# Designing a minibinder for a Diaporthe EthD domain

How can a small helical protein grip a surface that mixes nonpolar rings, small polar side chains and exposed backbone? It must cover the greasy patches while replacing the hydrogen bonds that buried polar groups once made with water. Our target, an EthD domain-containing protein from Diaporthe, poses this problem where a helix runs through a loop into a strand. All structures and binding effects here are computed predictions, not measurements.

Target sequence: MPVAFVAAYEKGSNVDKDYYVNKHIPLVTSTWNDPAMVRWTAATSLTEDDPYEAVFQAVFESKEALEKSLKDLGEEKNASFYEDAKKFSTKEPKVYHMEIRATSSS

Starting binder, 76 residues: NLQGPDGRPLTPEEKAEALAELRRRKARQREQARRDVAAYAKNPDVDPEEVEELARENREKFARYVREEEEAILAQ

Predicted structure:
């Protein structure tokens, strides 16, 4: 059963959207880039009233694949993502692991 | 190892179909991985040697993952 890793920057994070999209996301996806990661998306809010300013979602083949991927990534690389986040956000992201119950395609 | 429909060994045709699907799916994902590294390389502060290392590591990770999955399919 596929799962989603979600990192969401809540309203008030003051996200620098250009840095997020052009520098942070390429750093994360090129470094993490696990074969079990089926796809990812990164989106920023359309309005200032939205509850989140930026959301990263990565789909993994299973819960076990996500857990192994996080273990293989390791603490050093994961910490480097949080350090880079300080360059574009005043808050840490909220992180969720979610079950994907429906999708439009494989 | 013969079993009923659930849990039974795969036929040669079923193995071939599973291998083809695995290969198509991983080929698409590997192309995305190459694009991810290329996007990272656009940043002027990024060391070209780091880009080359990431590309090599990603090729190796994909090759190992595909080999392991193929072996699992063929063992069924």
């Amino acid at each position: 059963m596929p799962v989603a890793f979600v990192a969401a920057y809540e309203k008030g994070s003051n996200v620098d959207k250009d840095y997020y999209v052009n520098k942070h996301i390429p750093l994360v996806t090129s470094t993490w880039n696990d074969p079990a990661m089926v796809r990812w998306t990164a989106a920023t809010s359309l309005t200032e009233d939205d509850p989140y300013e930026a959301v990263f979602q990565a789909v993994f083949e299973s819960k076990e694949a996500l857990e192994k991927s996080l273990k293989d990534l390791g603490e050093e690389k994961n910490a480097s993502f949080y350090e880079d986040a300080k360059k574009f956000s005043t808050k840490e992201p909220k992180v969720y692991h979610m079950e994907i119950r429906a999708t439009s395609s494989s | 190892n013969l079993q009923g429909p659930d849990g039974r060994p795969l036929t040669p045709e079923e193995k071939a179909e599973a291998l083809a699907e695995l290969r198509r799916r991983k080929a698409r994902q590997r192309e995305q991985a190459r694009r991810d590294v290329a996007a990272y390389a656009k940043n002027p502060d990024v060391d070209p040697e780091e880009v080359e290392e990431l590309a090599r590591e990603n090729r190796e990770k994909f090759a190992r993952y595909v080999r392991e999955e193929e072996e699992a399919i063929l063992a069924q």

The binder's first helix spans the site, while its second lies against the loop around target Pro35. Each candidate edits the best binder so far, called the parent.

## Candidate 1: K26H and L54N

Binder Lys26, in the first helix, forms a salt bridge with target Glu61 and hydrogen-bonds to the target's Pro35 backbone. Leu54, in the binder's second helix, grazes target Ser30 and Thr31. What do histidine and asparagine do here?

Prediction: A large loss, with no reliable bound arrangement. Histidine may lack lysine's reach and charge, but asparagine could also weaken the second helix.

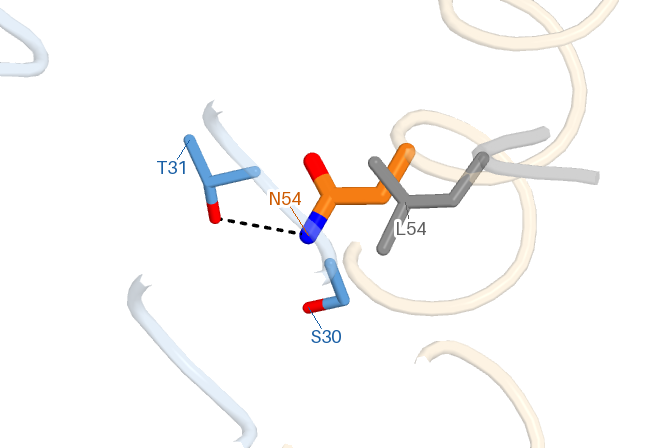
L54N beside target Ser30 and Thr31, with the old side chain gray, the new one orange and target residues blue. These views use one predicted model apiece and draw its polar contacts as dashes; the text follows the consensus of the predictions, so the two can differ.

## Candidate 2: Q29E and F62T

Binder Gln29 (first helix) rests against target Val38, and binder Phe62 (second helix) against target Pro35. How do an acid and a small hydroxyl compare?

Prediction: The loss is large, and the binder cannot be placed with confidence. Glutamate cannot donate hydrogen bonds and threonine offers less nonpolar surface; either may matter.

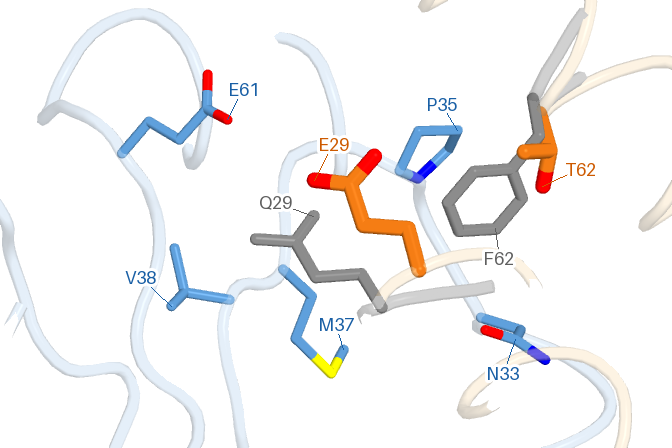
Q29E and F62T overlaid on the parent's pose, near target Pro35, Met37 and Val38.

## Candidate 3: A33M, Y40F and F62V

Binder Ala33 hydrogen-bonds through its backbone to target Asn33. Further along that helix, Tyr40 covers target Pro26, Leu27 and Ser30, while binder Phe62 meets target Pro35. What follows from enlarging the alanine and trimming both aromatics?

Prediction: A large loss leaves the complex undefined. Crowding by methionine, the missing hydroxyl or poorer proline coverage could each contribute.

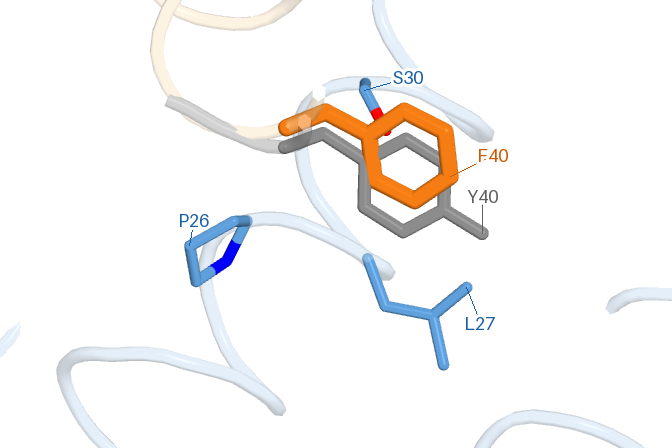
Y40F overlaid on the parent's pose, with target Pro26, Leu27 and Ser30.

## Candidate 4: Q29E and N43S

Binder Gln29 contacts target Val38. Asn43, in the binder's connecting loop, touches target Lys23 and hydrogen-bonds to the target's Asn22 backbone. What happens when both amides are replaced?

Prediction: Modelled binding suffers a large loss, without a dependable pose. Q29E recurs as a suspect, although serine's shorter reach may also count.

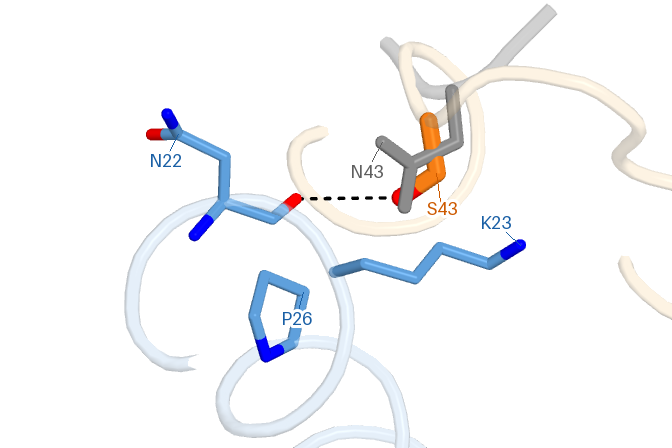
N43S near target Asn22, Lys23 and Pro26.

## Candidate 5: R34E and D36N

In the binder's first helix, Arg34 has no lasting target contact. Nearby Asp36 lies against target Thr29 and Trp40, hydrogen-bonding to the latter. What comes of reversing one charge and removing another?

Prediction: A large gain, and both edits enter the parent. Binder Asn36 keeps the old contacts and adds a hydrogen bond to target Asn33. Binder Gln32 and Lys61 gain bonds to the target backbone at Met37 and Trp32, respectively. An amide both donates and accepts hydrogen bonds and is easier to bury than a charge, which probably helps, though neither edit is isolated.

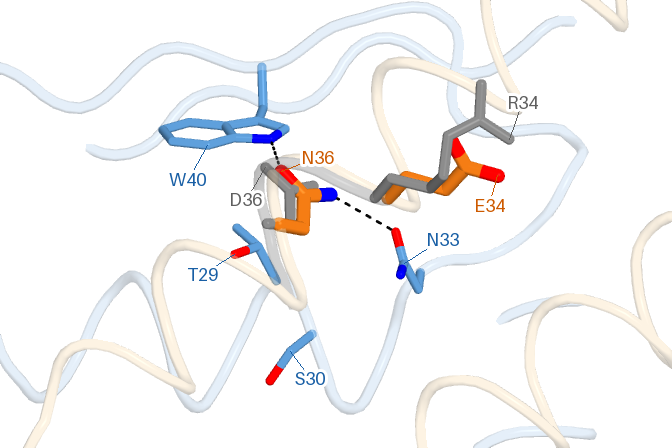
D36N and R34E, with target Thr29, Ser30, Asn33 and Trp40.

## Candidate 6: Q32S and N36H

Binder Gln32 bonds to the target's Met37 backbone, and binder Asn36 links target Asn33 and Trp40. How do serine and histidine fare?

Prediction: They bring a large loss and no trustworthy complex. Serine may fall short of the backbone, and histidine's ring may fit poorly.

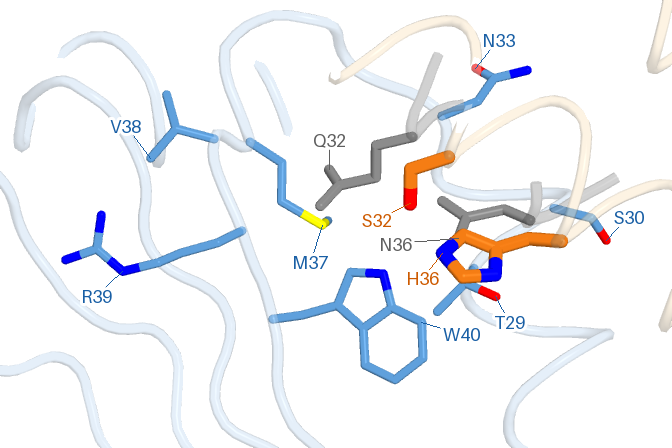
N36H and Q32S near target Asn33, Met37 and Trp40.

## Candidate 7: Q32K, V37L and Y65I

Binder Gln32 bonds to target Met37, and binder Val37 skims target Ser30 and Asn33. Tyr65, in the binder's second helix, covers target Pro35 and Ala36 and hydrogen-bonds to target Glu61. What do lysine and two aliphatic replacements offer?

Prediction: The result is a large loss. Binder Lys32 bonds to the target's Val38 backbone instead, and binder Ile65 retains only target Pro35. Binder Lys26 also loses its bonds. Leaving target Glu61 without these partners may outweigh new contacts, including a salt bridge from binder Glu57 to target Lys77.

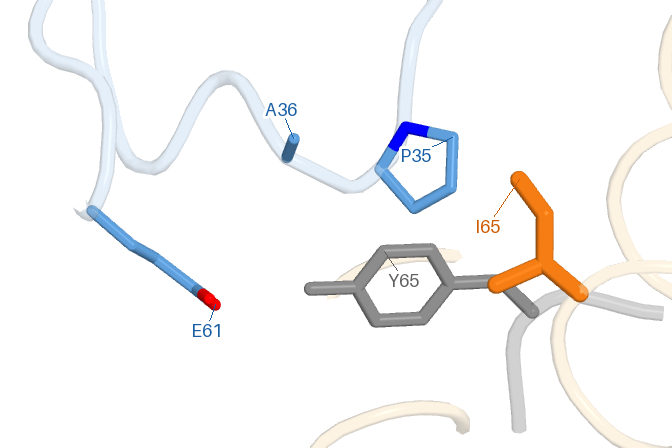
Y65I beside target Pro35, Ala36 and Glu61.

## Candidate 8: N36S and F62M

Binder Asn36 bonds to target Asn33 and Trp40, while binder Phe62 leans on target Pro35. What changes with a shorter polar group and a flexible nonpolar one?

Prediction: A loss. Binder Met62 still meets the proline, but binder Ser36 bonds to target Thr29 instead, and binder Gln32 and Ala33 lose their hydrogen bonds. Serine is plausibly too short to sustain the network.

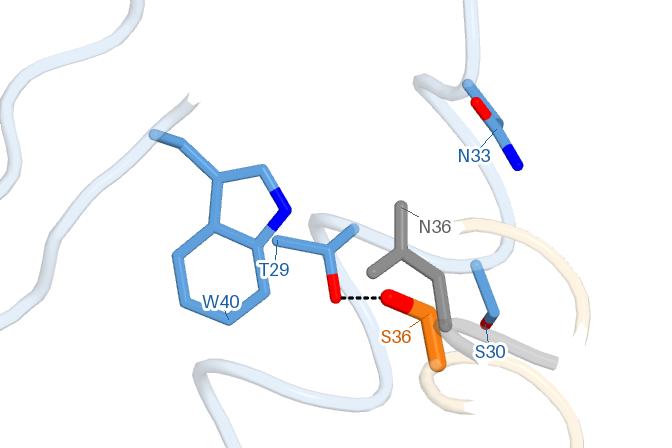
N36S among target Thr29, Ser30, Asn33 and Trp40.

## Candidate 9: L2Y, L10M and E21D

Leu2 and Leu10 occupy the binder's opening loop, and Glu21 its first helix. None consistently touches the target. Does editing them matter?

Prediction: Essentially no change, and the parent stays. The replacements also remain off the interface, which likely explains this.

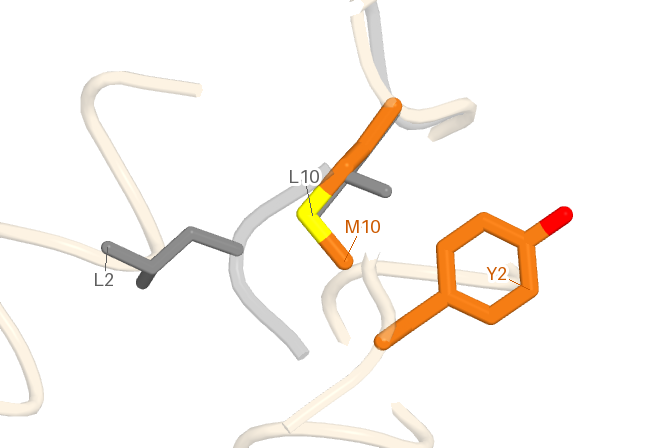
L2Y and L10M, with the parent overlaid on the new pose and no target residue close enough to draw.

## Candidate 10: A16V, K26M and R59E

Binder Ala16 (first helix) and Arg59 (second helix) lack stable target contacts. Binder Lys26 engages target Glu61 and the target's Pro35 backbone. How does this combination fare?

Prediction: A gain, carrying all three edits into the parent. Binder Met26 only brushes the proline. Elsewhere, binder Gln29 bonds to the target's Met37 backbone, binder Asn36 reaches target Ser30, and binder Glu57 pairs with target Lys77. The helices may settle more favorably, though no single edit earns the credit. Losing lysine alone therefore seems insufficient to explain candidate 1.

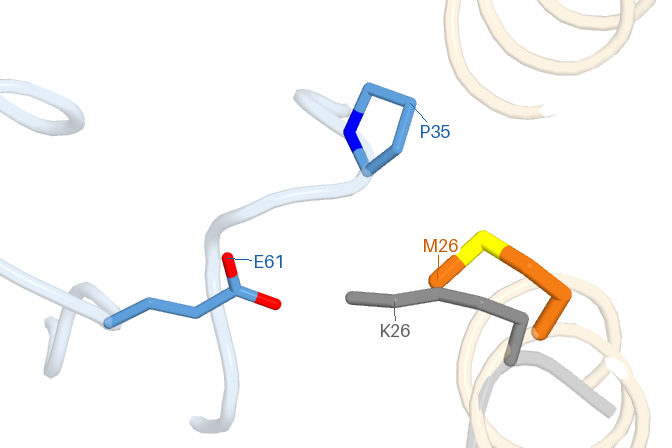
K26M beside target Pro35 and Glu61.

## Candidate 11: Q29E and A33F

Binder Gln29 now bonds to the target's Met37 backbone and touches target Val38. Binder Ala33 offers its backbone to target Asn33. What do an acid and a ring do here?

Prediction: They produce a large loss. Binder Glu29 shifts to target Pro35, binder Phe33 spreads over target Asn33, Asp34 and Pro35, and the old hydrogen bonds disappear. Added packing apparently fails to compensate.

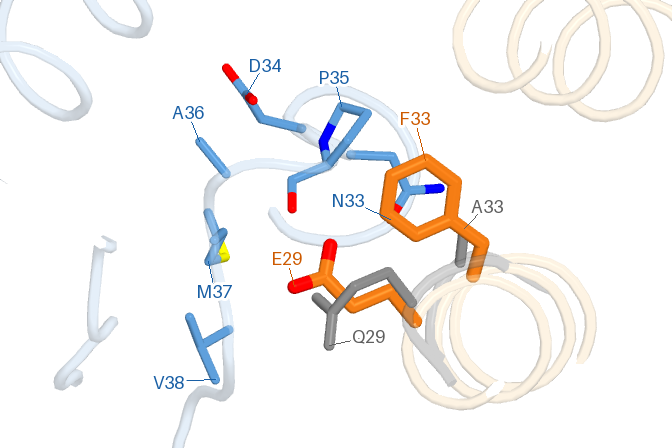
Q29E and A33F along target Asn33 through Val38.

## Candidate 12: Q32F and A39F

In the binder's first helix, Gln32 bonds to the target's Met37 backbone and Ala39 touches target Pro26. How does phenylalanine suit these positions?

Prediction: A loss follows. Binder Phe32 trades the hydrogen bond for contact with target Arg39 and Trp40, while binder Phe39 stays on the proline. Binder Asn36 loses packing against target Ser30 and Trp40, suggesting that added bulk displaces it.

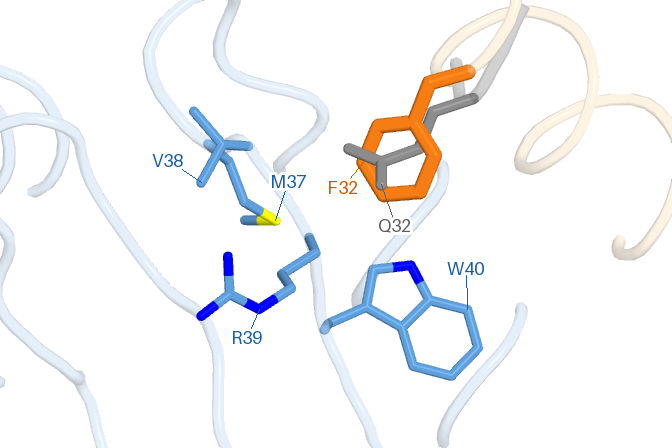
Q32F near target Met37, Val38, Arg39 and Trp40.

## Candidate 13: N36D, V37T and E57L

Binder Asn36 bonds to target Asn33 and Trp40, and binder Val37 grazes target Ser30 and Asn33. Glu57, in the binder's second helix, pairs with target Lys77. What if the acid moves from position 57 to 36, alongside a new threonine?

Prediction: The loss is large. Binder Asp36 keeps its tryptophan bond but loses target Asn33, binder Thr37 skims only target Ser30, and the salt bridge disappears. This fits the amide preference inferred from candidate 5, without isolating it.

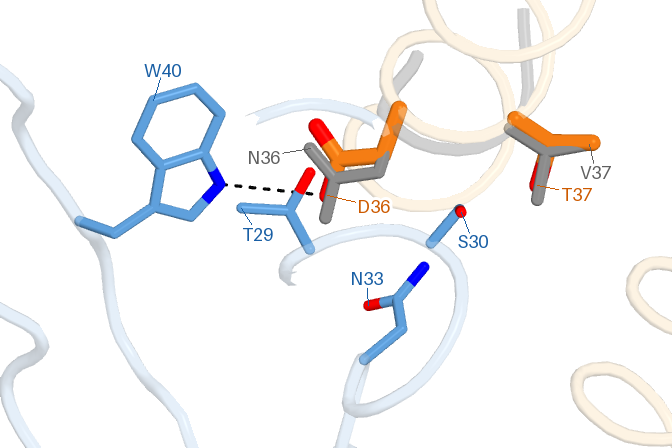
N36D and V37T with target Thr29, Ser30, Asn33 and Trp40.

## Candidate 14: Q32F, A33S and K61F

Binder Gln32 and Ala33 bond to target Met37 and Asn33, respectively. Lys61, in the binder's second helix, bonds to the target backbone at Thr31 and Trp32 and lies across target Pro35. What do two rings and a hydroxyl bring?

Prediction: A large loss, with the binder's placement uncertain. Phenylalanine cannot replace those side-chain hydrogen bonds, a likely cost.

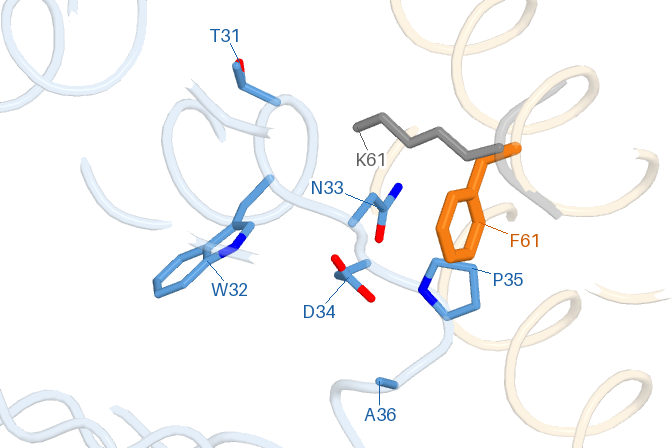
K61F overlaid on the parent's pose, near target Thr31, Trp32 and Pro35.

## Candidate 15: V37P, E57K and Y65N

Binder Val37 lightly touches target Ser30 and Asn33, binder Glu57 pairs with target Lys77, and binder Tyr65 contacts target Pro35 and Glu61. How does the interface respond to these edits?

Prediction: It takes a large loss, and no convincing complex emerges. Proline may kink the helix, lysine may repel target Lys77, and asparagine lacks tyrosine's reach.

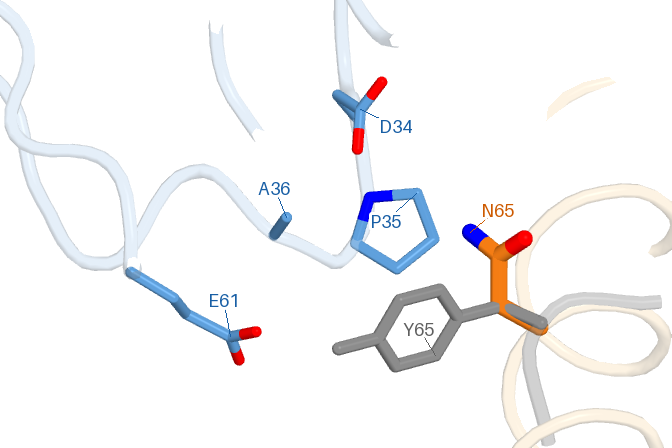
Y65N overlaid on the parent's pose, near target Pro35, Ala36 and Glu61.

## Candidate 16: N36H and Y40V

Binder Asn36 nestles among target Thr29, Ser30, Asn33 and Trp40, while binder Tyr40 covers target Pro26, Leu27 and Ser30. What if one grows and the other shrinks?

Prediction: A large loss, without a settled binding mode. Histidine may again fit poorly, and valine probably leaves the target helix less covered.

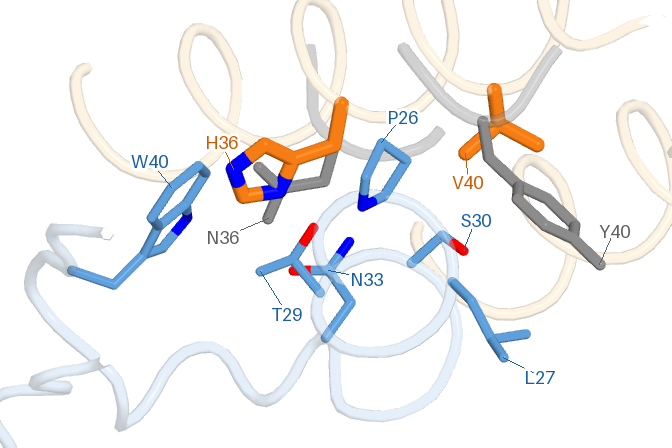
N36H and Y40V near target Pro26, Leu27, Asn33 and Trp40.

## What this target wants

Candidate 10 is the overall best, a large predicted gain over the start. It carries A16V, K26M, R34E, D36N and R59E.

Final sequence: NLQGPDGRPLTPEEKVEALAELRRRMARQREQAERNVAAYAKNPDVDPEEVEELARENEEKFARYVREEEEAILAQ

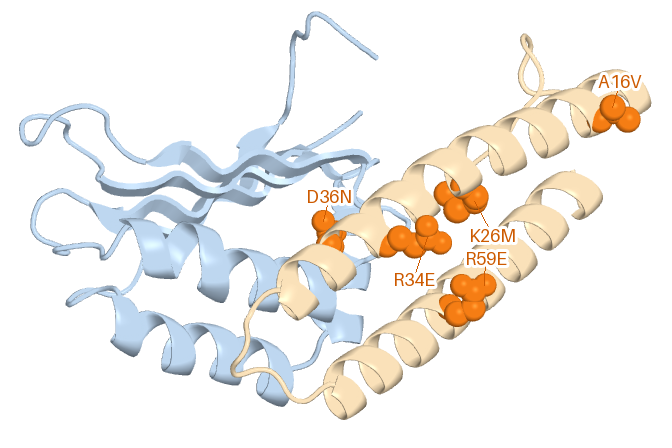
The final complex, with the target pale blue, the binder pale orange and side chains that differ from the start as orange spheres.

The predictions favor neutral amides at the center: binder Asn36 between target Asn33 and Trp40, and binder Gln29 and Gln32 on the target's Met37 backbone. Small binder residues, Ala33 and Ala39, appear to allow close approach. Binder aromatics cover the prolines, with Tyr40 on target Pro26 and Phe62 and Tyr65 on target Pro35. Binder Lys61 donates hydrogen bonds to exposed backbone, while binder Arg25, Asp45 and Glu57 pair with target Glu61, Lys23 and Lys77, respectively. Binder position 26 need not be charged.

The predictions disfavor candidates with acids at binder positions 29 or 36, bulky rings at 32, 33 or 36, smaller replacements for the aromatics, or proline within the first helix. Because the edits come in groups, each of these preferences remains an inference.